# Side-chain substitutions in a nanobody against a LuxR-type domain

The target was an HTH luxR-type domain-containing protein from Actinomycetes: MPCGTSSSPVISQFARRAHSVIAHPGVKDLTEREGEVTAWVAAGLSNDEIAARLAISAETGRTHVSRAMLKLAARDRAQLVVFAMQSGLAPPM

The starting nanobody, numbered sequentially along its chain, was: QVQLVESGGGLVQAGGSLRLSCAASGFTDSILGFRWYRQAPGKEREWVAAIELGTGDTYYADSVKGRFTISRDNAKNTVYLQMNSLKPEDTAVYYCNVLDIELIDSDEGYWGQGTQVTVSA

In silico complex, binder last:
């Protein structure tokens, strides 16, 4: 049995992707903006902080968060954080 | 304050159909969409379907795709879940839920009392 394939970048990515694939199927339905907003929510930013980071109104930010909640089937903001972390979403650089 | 009333549940044989209704009352200008959840005895509540009001886009859990259809009646502020090809594993209390843009302020949202669906073999 080959057990000497350690340090392969493909193997490491596959393991991380396998962990991320446990995520909700709605992740594929997120827009780029909704994904960004979801990542910031998981990082603990408030709606006002997210809006400032993205140079959008607070109302627009809340709408993006709400759409992400709809697509990820999150009952509330706390559940959205859990689903975002399970999905491997990260805040943009 | 949104109030939700589910109806249309009942007893049906496997392979049959039911149509659930969710009538919303109260002010709903901030409602982004409607969702259906279900909970069987001894199980966790499970998401079933959702509809976004502005776009009409619909989303379904894999376990119900092709069998259930969520829709709305704009004139009556009512959302429906058409359930076809029902199976015993669909037996549950079905709950309607609204997704309010204000929900992101840590509210769980609004839930109805639920309507029982029982599918006999």
């Amino acid at each position: 049995m080959p057990c000497g394939t350690s340090s392969s970048p493909v193997i490491s990515q596959f393991a991380r992707r396998a962990h991320s694939v446990i995520a909700h199927p709605g992740v594929k339905d997120l827009t780029e903006r909704e994904g960004e907003v979801t990542a910031w929510v998981a990082a603990g930013l408030s709606n006002d902080e997210i809006a400032a980071r993205l140079a959008i109104s607070a109302e627009t930010g809340r709408t993006h968060v709400s759409r992400a909640m709809l697509k990820l089937a999150a009952r509330d903001r706390a559940q959205l954080v859990v689903f975002a972390m399970q999905s491997g979403l990260a805040p943009p650089m | 304050q949104v109030q939700l009333v589910e109806s249309g549940g009942g007893l049906v044989q496997a392979g049959g159909s039911l149509r659930l209704s969710c009538a919303a009352s109260g002010f709903t200008d901030s409602i982004l969409g409607f969702r259906w959840y279900r909970q069987a005895p001894g199980k966790e509540r499970e998401w079933v379907a959702a509809i976004e009001l502005g776009t009409g886009d619909t989303y379904y859990a894999d376990s119900v795709k092709g069998r259930f259809t969520i829709s709305r009646d704009n004139a009556k502020n009512t959302v429906y879940l058409q359930m076809n090809s029902l199976k015993p594993e669909d037996t549950a209390v079905y709950y309607c839920n609204v997704l309010d843009i204000e929900l992101i302020d840590s509210d769980e949202g609004y839930w109805g009392q639920g309507t029982q669906v029982t599918v006999s073999a």

All structures and outcomes were computed rather than measured, with each effect derived by comparing predicted interfaces.

## CDR1, CDR2 and the neighboring CDR3 residues

The first candidate had aspartate in place of the binder's Glu52, in CDR2. With this substitution, binding was expected to increase relative to the starting design. Aspartate kept the salt bridge to target Arg67 and the contact with Leu70, and also lay against Arg67, so the shorter acid perhaps fitted more snugly. Elsewhere, binder Asp107 came near the like charge of target Asp76. This candidate became the parent sequence, the basis for further substitutions.

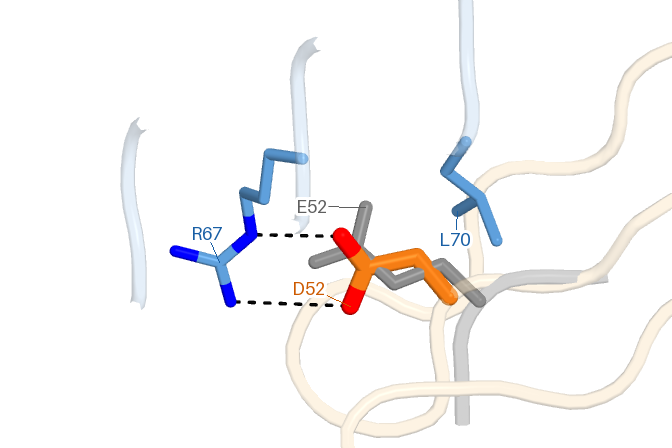
Aspartate in place of Glu52 near target Arg67 and Leu70, with the old side chain gray, the new one orange and target residues blue. These views use one predicted model apiece and draw its polar contacts as dashes; a bond that most other predictions lack is treated as absent in the text.

With glutamate in place of Leu32 in CDR1 and valine in place of Ala50 in CDR2, the binder was predicted to hold the target far more loosely. Leucine had rested against target Ser66 and Arg67, but the candidate had no reliable bound structure. Either added charge or added bulk could have been responsible, and both substitutions were dropped.

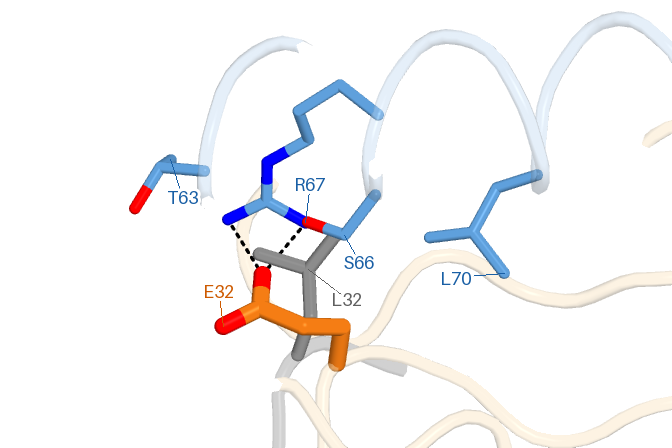
Glutamate in place of Leu32, with target Thr63, Ser66, Arg67 and Leu70.

The candidate with tyrosine in place of Leu99 and valine in place of Ile101, both in CDR3, was modelled as a far weaker binder than the parent sequence. Leu99 had nestled against target Ser66, Met69 and Leu70, while Ile101 only grazed the same helix. Tyrosine may have been too bulky, but without a dependable complex the cause remained open.

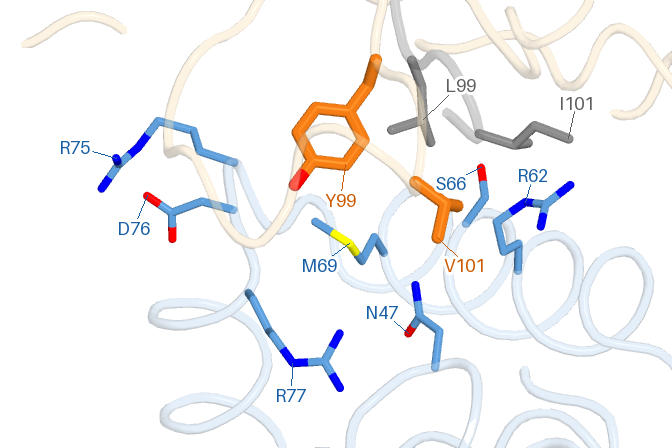
Tyrosine in place of Leu99 and valine in place of Ile101, with target residues including Arg62, Ser66 and Met69.

Introduced together, tyrosine in place of Leu32 and glutamine in place of Tyr59 in CDR2 loosened predicted binding. Tyr32 still met target Ser66 and hydrogen-bonded to Glu59, but lost Arg67. Gln59 only brushed target Leu70 and Lys71, whereas the ring had lain against Asp29 and Lys71. The lost packing may have outweighed the new bond, and neither substitution was kept.

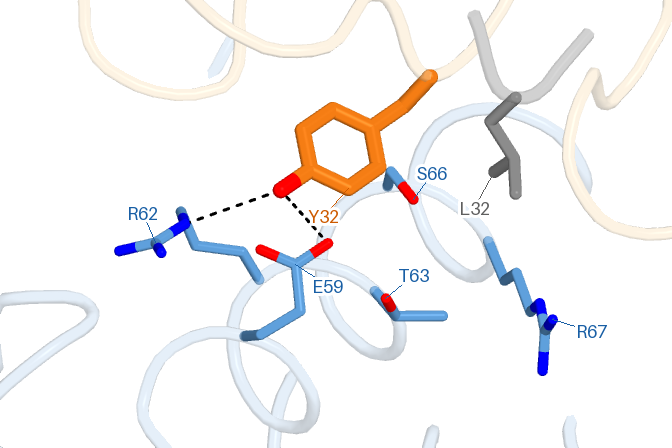
Tyrosine in place of Leu32, with target Glu59, Arg62, Thr63, Ser66 and Arg67.

With aspartate alone in place of Leu32, binding was expected to fall far below that of the parent sequence. As with glutamate, no trustworthy complex emerged. Despite the nearby positive charge of target Arg67, this position seemed to need a nonpolar surface more than an acid.

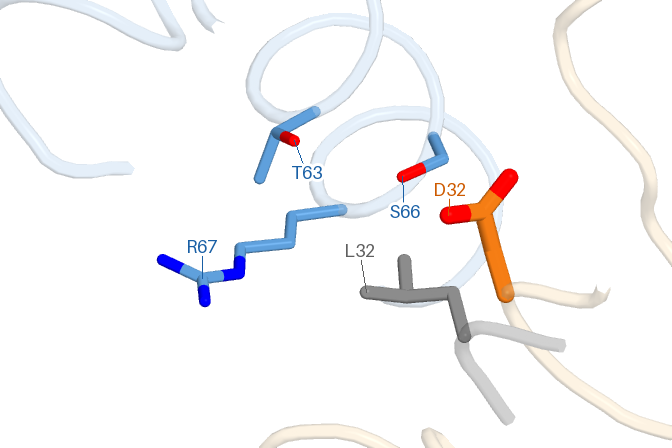
Aspartate in place of Leu32, with target Thr63, Ser66 and Arg67.

## CDR3 near target Arg77, and CDR1 near Leu70

With leucine in place of Asp107 in CDR3, the binder was predicted to hold the target about as tightly as the parent sequence did. The substitution removed a negative charge near target Asp76, but leucine made only glancing contact there, apparently finding little to bury itself against. Asp107 stayed.

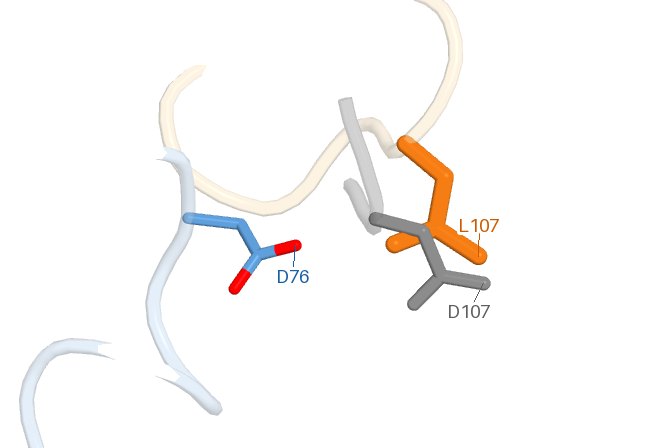
Leucine in place of Asp107, with target Asp76.

The candidate with threonine in place of Ile104 in CDR3 was modelled as a stronger binder. Isoleucine had contacted target Arg62, Val65 and Met69 and shared a backbone hydrogen bond with Arg77, whereas threonine merely skimmed Arg62. The gain probably came from rearrangement: binder Asp107 took over the Arg77 bond and lost its close approach to Asp76, the backbone of binder Ile101 bonded to Arg62, and framework Tyr37 bonded to the backbone of target Arg75. This became the parent sequence.

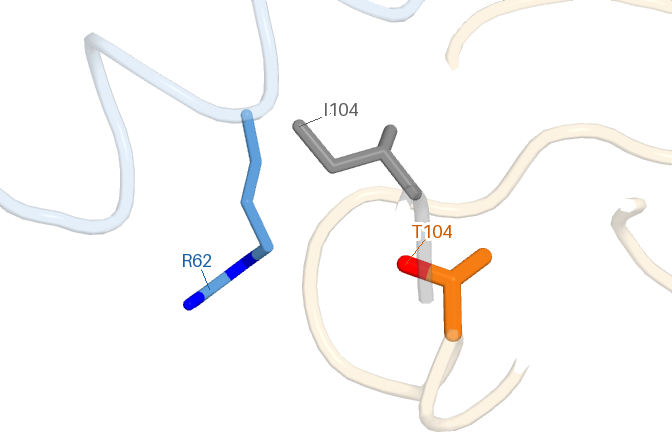
Threonine in place of Ile104 near target Arg62, with the old binder laid onto the new pose.

Engineered into this new parent sequence, leucine in place of Asp107 greatly loosened predicted binding. Aspartate now lay against target Arg77 and shared a backbone hydrogen bond with it, while leucine again only grazed Asp76. The bond from binder Tyr37 to target Arg75 also disappeared. A formerly neutral substitution had become costly, presumably because position 107 now had contacts to lose, and it was dropped.

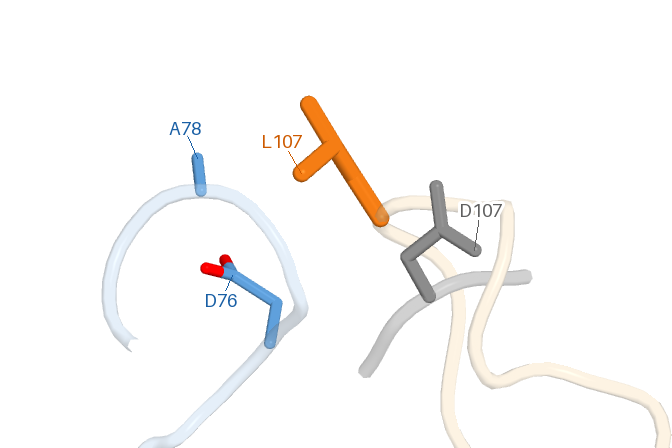
Leucine in place of Asp107 near target Asp76 and Ala78, with the old binder laid onto the new pose.

With alanine in place of Gly33 in CDR1 and leucine in place of Asp107, binding was expected to rise far above that of the parent sequence. Glycine had made no lasting contact, but alanine's methyl group met target Leu70. Leu107 now settled against target Val65, Met69, Asp76 and Arg77, a partly hydrophobic surface suited to it. Binder Leu103 gained a backbone hydrogen bond to target Asn47, and binder Asp105 reached Ser46.

Because leucine alone had scored poorly on the same parent sequence, alanine evidently made the difference, perhaps by favoring a pose in which leucine could be buried. Alanine was never tried alone. Both substitutions were carried forward.

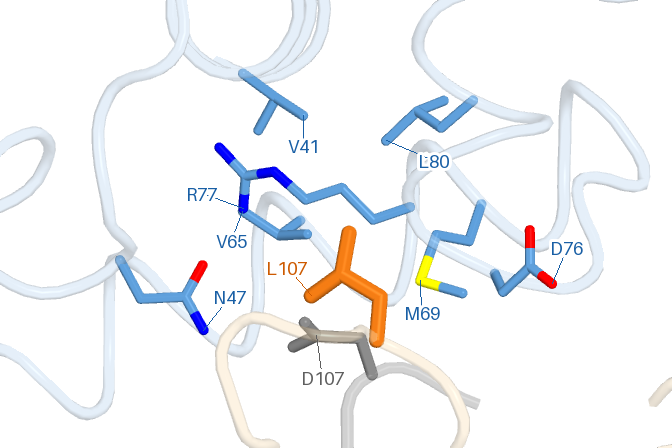
Leucine in place of Asp107, with target residues including Val65, Met69, Asp76 and Arg77.

## CDR2 near target Arg67

With tyrosine in place of Gly54, the binder was predicted to hold the target far more loosely. The ring, like glycine, scarcely reached target Arg67, and the backbone hydrogen bond from binder Asp105 to target Arg77 was lost. Gly54 was retained.

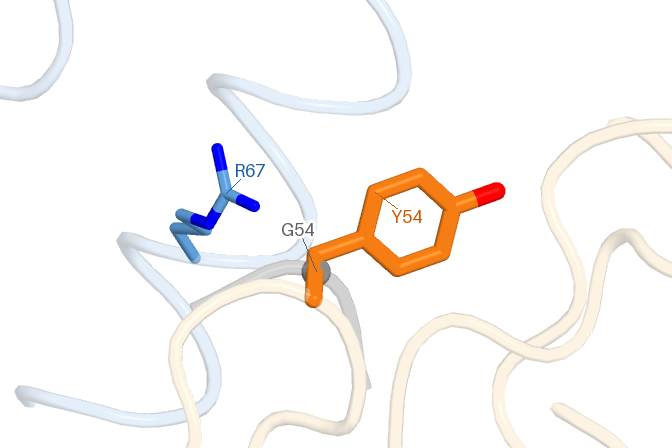
Tyrosine in place of Gly54, with target Arg67.

The candidate with phenylalanine in place of Gly54 was modelled as a far weaker binder too. Contact with target Arg67 stayed marginal, while CDR3 lost contacts with target Ser46 and Asn47. Local contacts explained neither aromatic result, though the loop may have needed backbone angles that glycine adopts most easily.

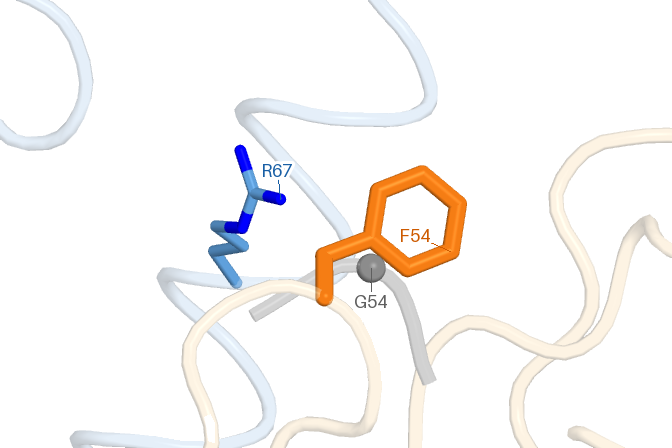
Phenylalanine in place of Gly54, with target Arg67.

## The CDR3 loop and the residues beside the target's helix

Introduced into the parent sequence, glycine in place of Glu108 greatly loosened predicted binding. It removed a like charge near target Asp76, but glycine hardly touched Met69 and Arg75, and the backbone bonds from binder Ile101 to target Arg62 and from binder Leu103 to target Asn47 vanished. Added flexibility may have unsettled the loop, and Glu108 stayed.

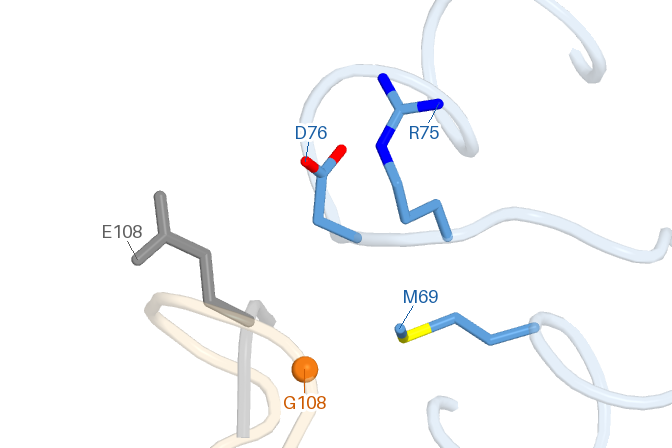
Glycine in place of Glu108, with target Met69, Arg75 and Asp76.

With methionine in place of Leu32 and phenylalanine in place of Ile101, binding was expected to decrease. Met32 reached target Arg62 and Thr63 as well as Ser66, and Phe101 spread over Arg62, Val65, Ser66 and Met69. However, CDR3 lost backbone hydrogen bonds to target Asn47, Arg62 and Arg77, suggesting that broader packing had displaced the loop. Neither substitution was kept.

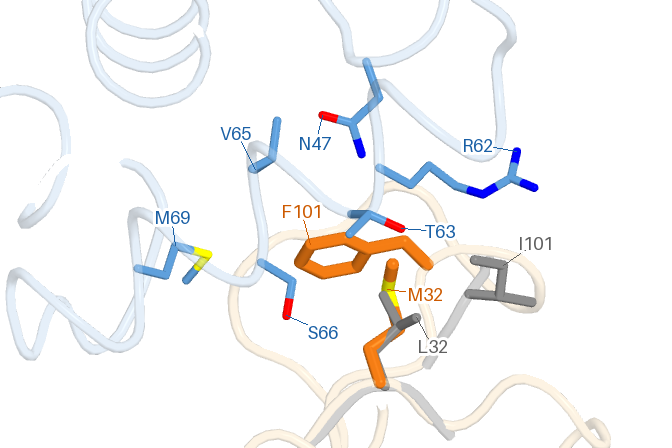
Methionine in place of Leu32 and phenylalanine in place of Ile101 near target Arg62, Val65, Ser66 and Met69, with the old binder laid onto the new pose.

With glutamate in place of Ser106, the binder was predicted to hold the target far more loosely. Serine had shared a backbone hydrogen bond with target Arg77, but glutamate made no consistent contact, and binder Asp105 lost bonds to target Asn47 and Arg77. A long, charged side chain apparently did not suit this already acidic stretch.

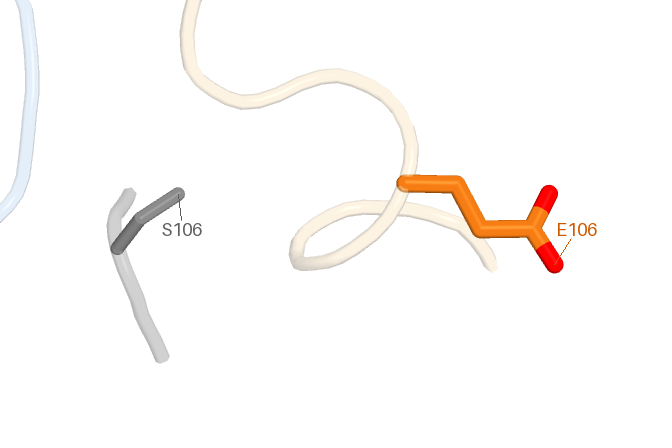
Glutamate in place of Ser106, with the old binder laid onto the new pose and no target residue close enough to draw.

The candidate with phenylalanine in place of Tyr59 and alanine in place of Leu103 was modelled as a far weaker binder. Phe59 preserved the ring's contacts with target Leu70 and Lys71. Ala103 lacked leucine's backbone bond to target Asn47 and only brushed Asn47 and Arg62. This pointed toward position 103, although neither substitution was tested separately.

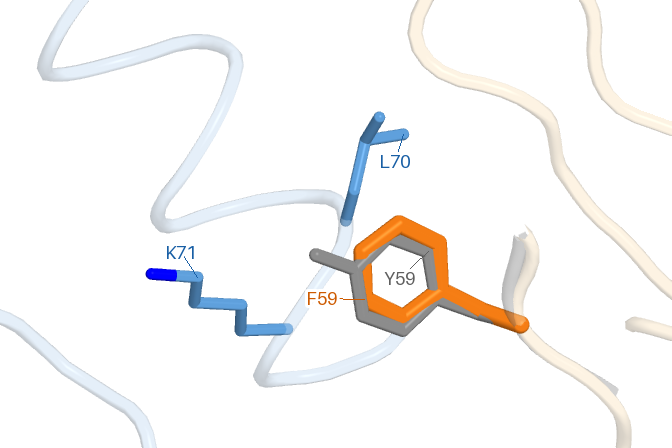
Phenylalanine in place of Tyr59, with target Leu70 and Lys71.

Engineered into the parent sequence, threonine in place of Leu107 greatly loosened predicted binding. Leucine's packing against target Val65, Met69, Asp76 and Arg77 shrank to a light touch on Asp76, and CDR3 lost backbone bonds to target Asn47 and Arg62. Threonine may have been too short or too polar.

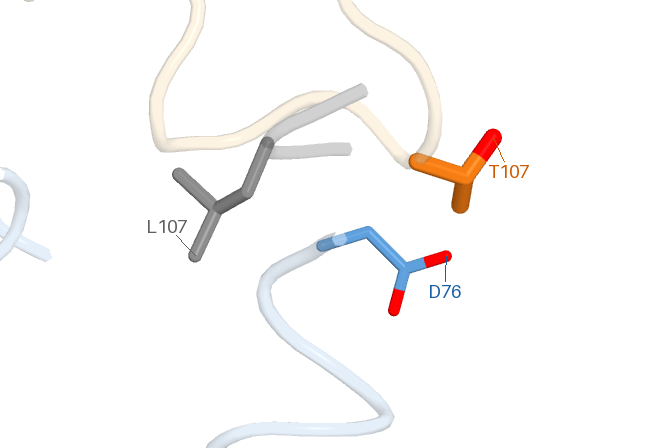
Threonine in place of Leu107 near target Asp76, with the old binder laid onto the new pose.

With valine in place of Leu107, binding was again expected to fall far below that of the parent sequence. Valine, nonpolar but shaped like threonine, likewise only skimmed target Asp76. Hydrophobicity alone therefore seemed insufficient, and leucine's reach or branching probably mattered in this pose. Leu107 stayed.

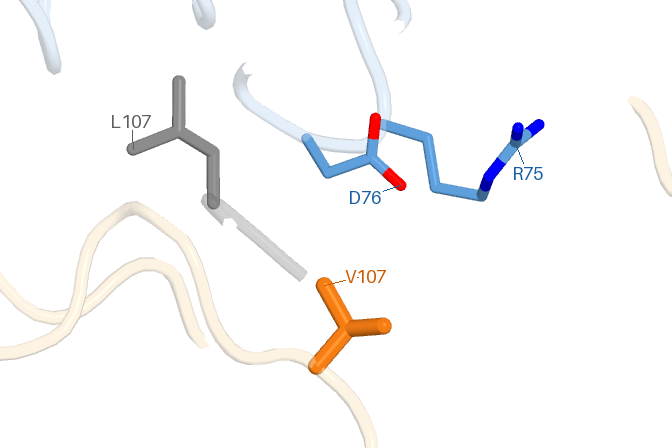
Valine in place of Leu107 near target Arg75 and Asp76, with the old binder laid onto the new pose.

With isoleucine in place of Leu99, the binder was predicted to hold the target far more loosely. Leucine had fitted against target Ser66 and Met69, whereas its isomer only grazed them and Leu70, and CDR3 lost bonds to target Asn47 and Arg77. Branching closer to the backbone seemed to spoil the fit.

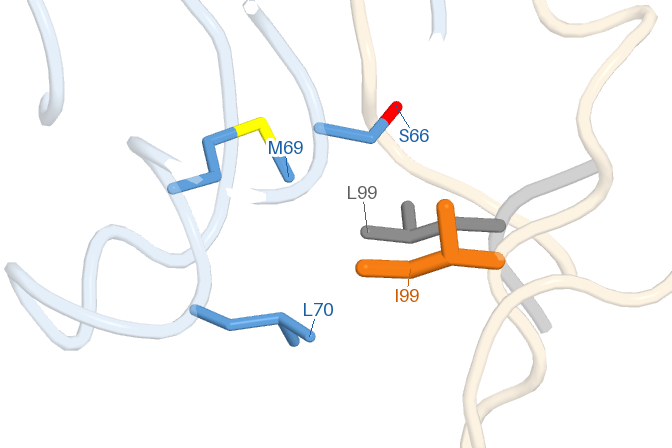
Isoleucine in place of Leu99, with target Ser66, Met69 and Leu70.

The candidate with serine in place of Glu102 was modelled as a far weaker binder. Both residues made only marginal contact with target Arg62, so the contacts did not explain the result. Longer-range attraction between glutamate and that arginine was one possibility.

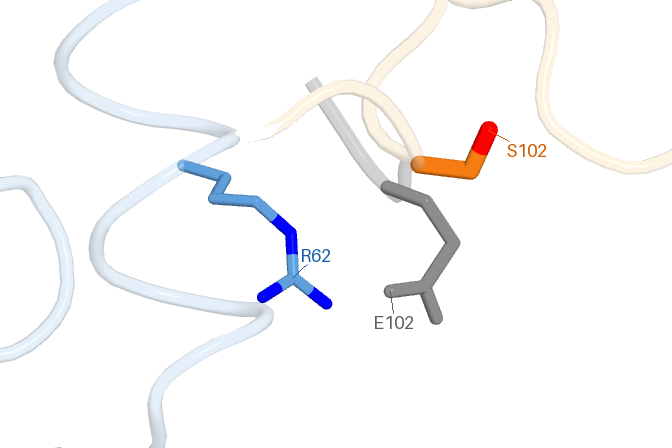
Serine in place of Glu102, with target Arg62.

## The whole interface

The best design carried alanine in place of Gly33, aspartate in place of Glu52, threonine in place of Ile104 and leucine in place of Asp107. It had a confidently modelled interface and was predicted to bind far better than the starting design.

Its sequence was: QVQLVESGGGLVQAGGSLRLSCAASGFTDSILAFRWYRQAPGKEREWVAAIDLGTGDTYYADSVKGRFTISRDNAKNTVYLQMNSLKPEDTAVYYCNVLDIELTDSLEGYWGQGTQVTVSA

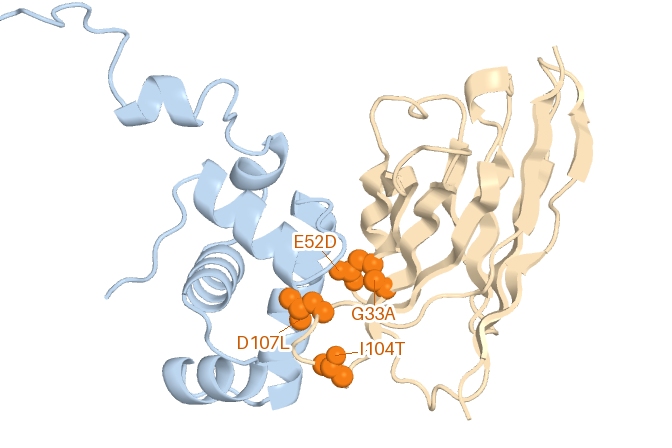
The final complex, with the target pale blue, the binder pale orange and side chains that differ from the start shown as orange spheres.

The predictions favored nonpolar binder side chains along the target's helix: Leu32 at Ser66, Ala33 at Leu70, Leu99 at Ser66 and Met69, and the ring of Tyr59 at Leu70 and Lys71. They also favored a short acid at binder position 52, paired with target Arg67. Binder Arg35, Tyr37, Trp47 and Trp111, never varied, covered the target's loop from Ala73 to Arg75.

In CDR3, the predictions favored Thr104 and, provided Ala33 was present, Leu107 against target Val65 and Met69. Binder Ile101, Leu103, Asp105 and Ser106 supplied hydrogen bonds to target Arg62, Asn47 and Arg77, largely through the backbone, and losses among these accompanied many weaker predictions.

The predictions disfavored acids at binder positions 32 and 106, aromatic rings at 54, isoleucine at 99, valine or threonine at 107, serine at 102 and glycine at 108. Overall, they favored closely fitting side chains that left the CDR3 backbone seated on the target, even at the price of a like charge near target Asp76.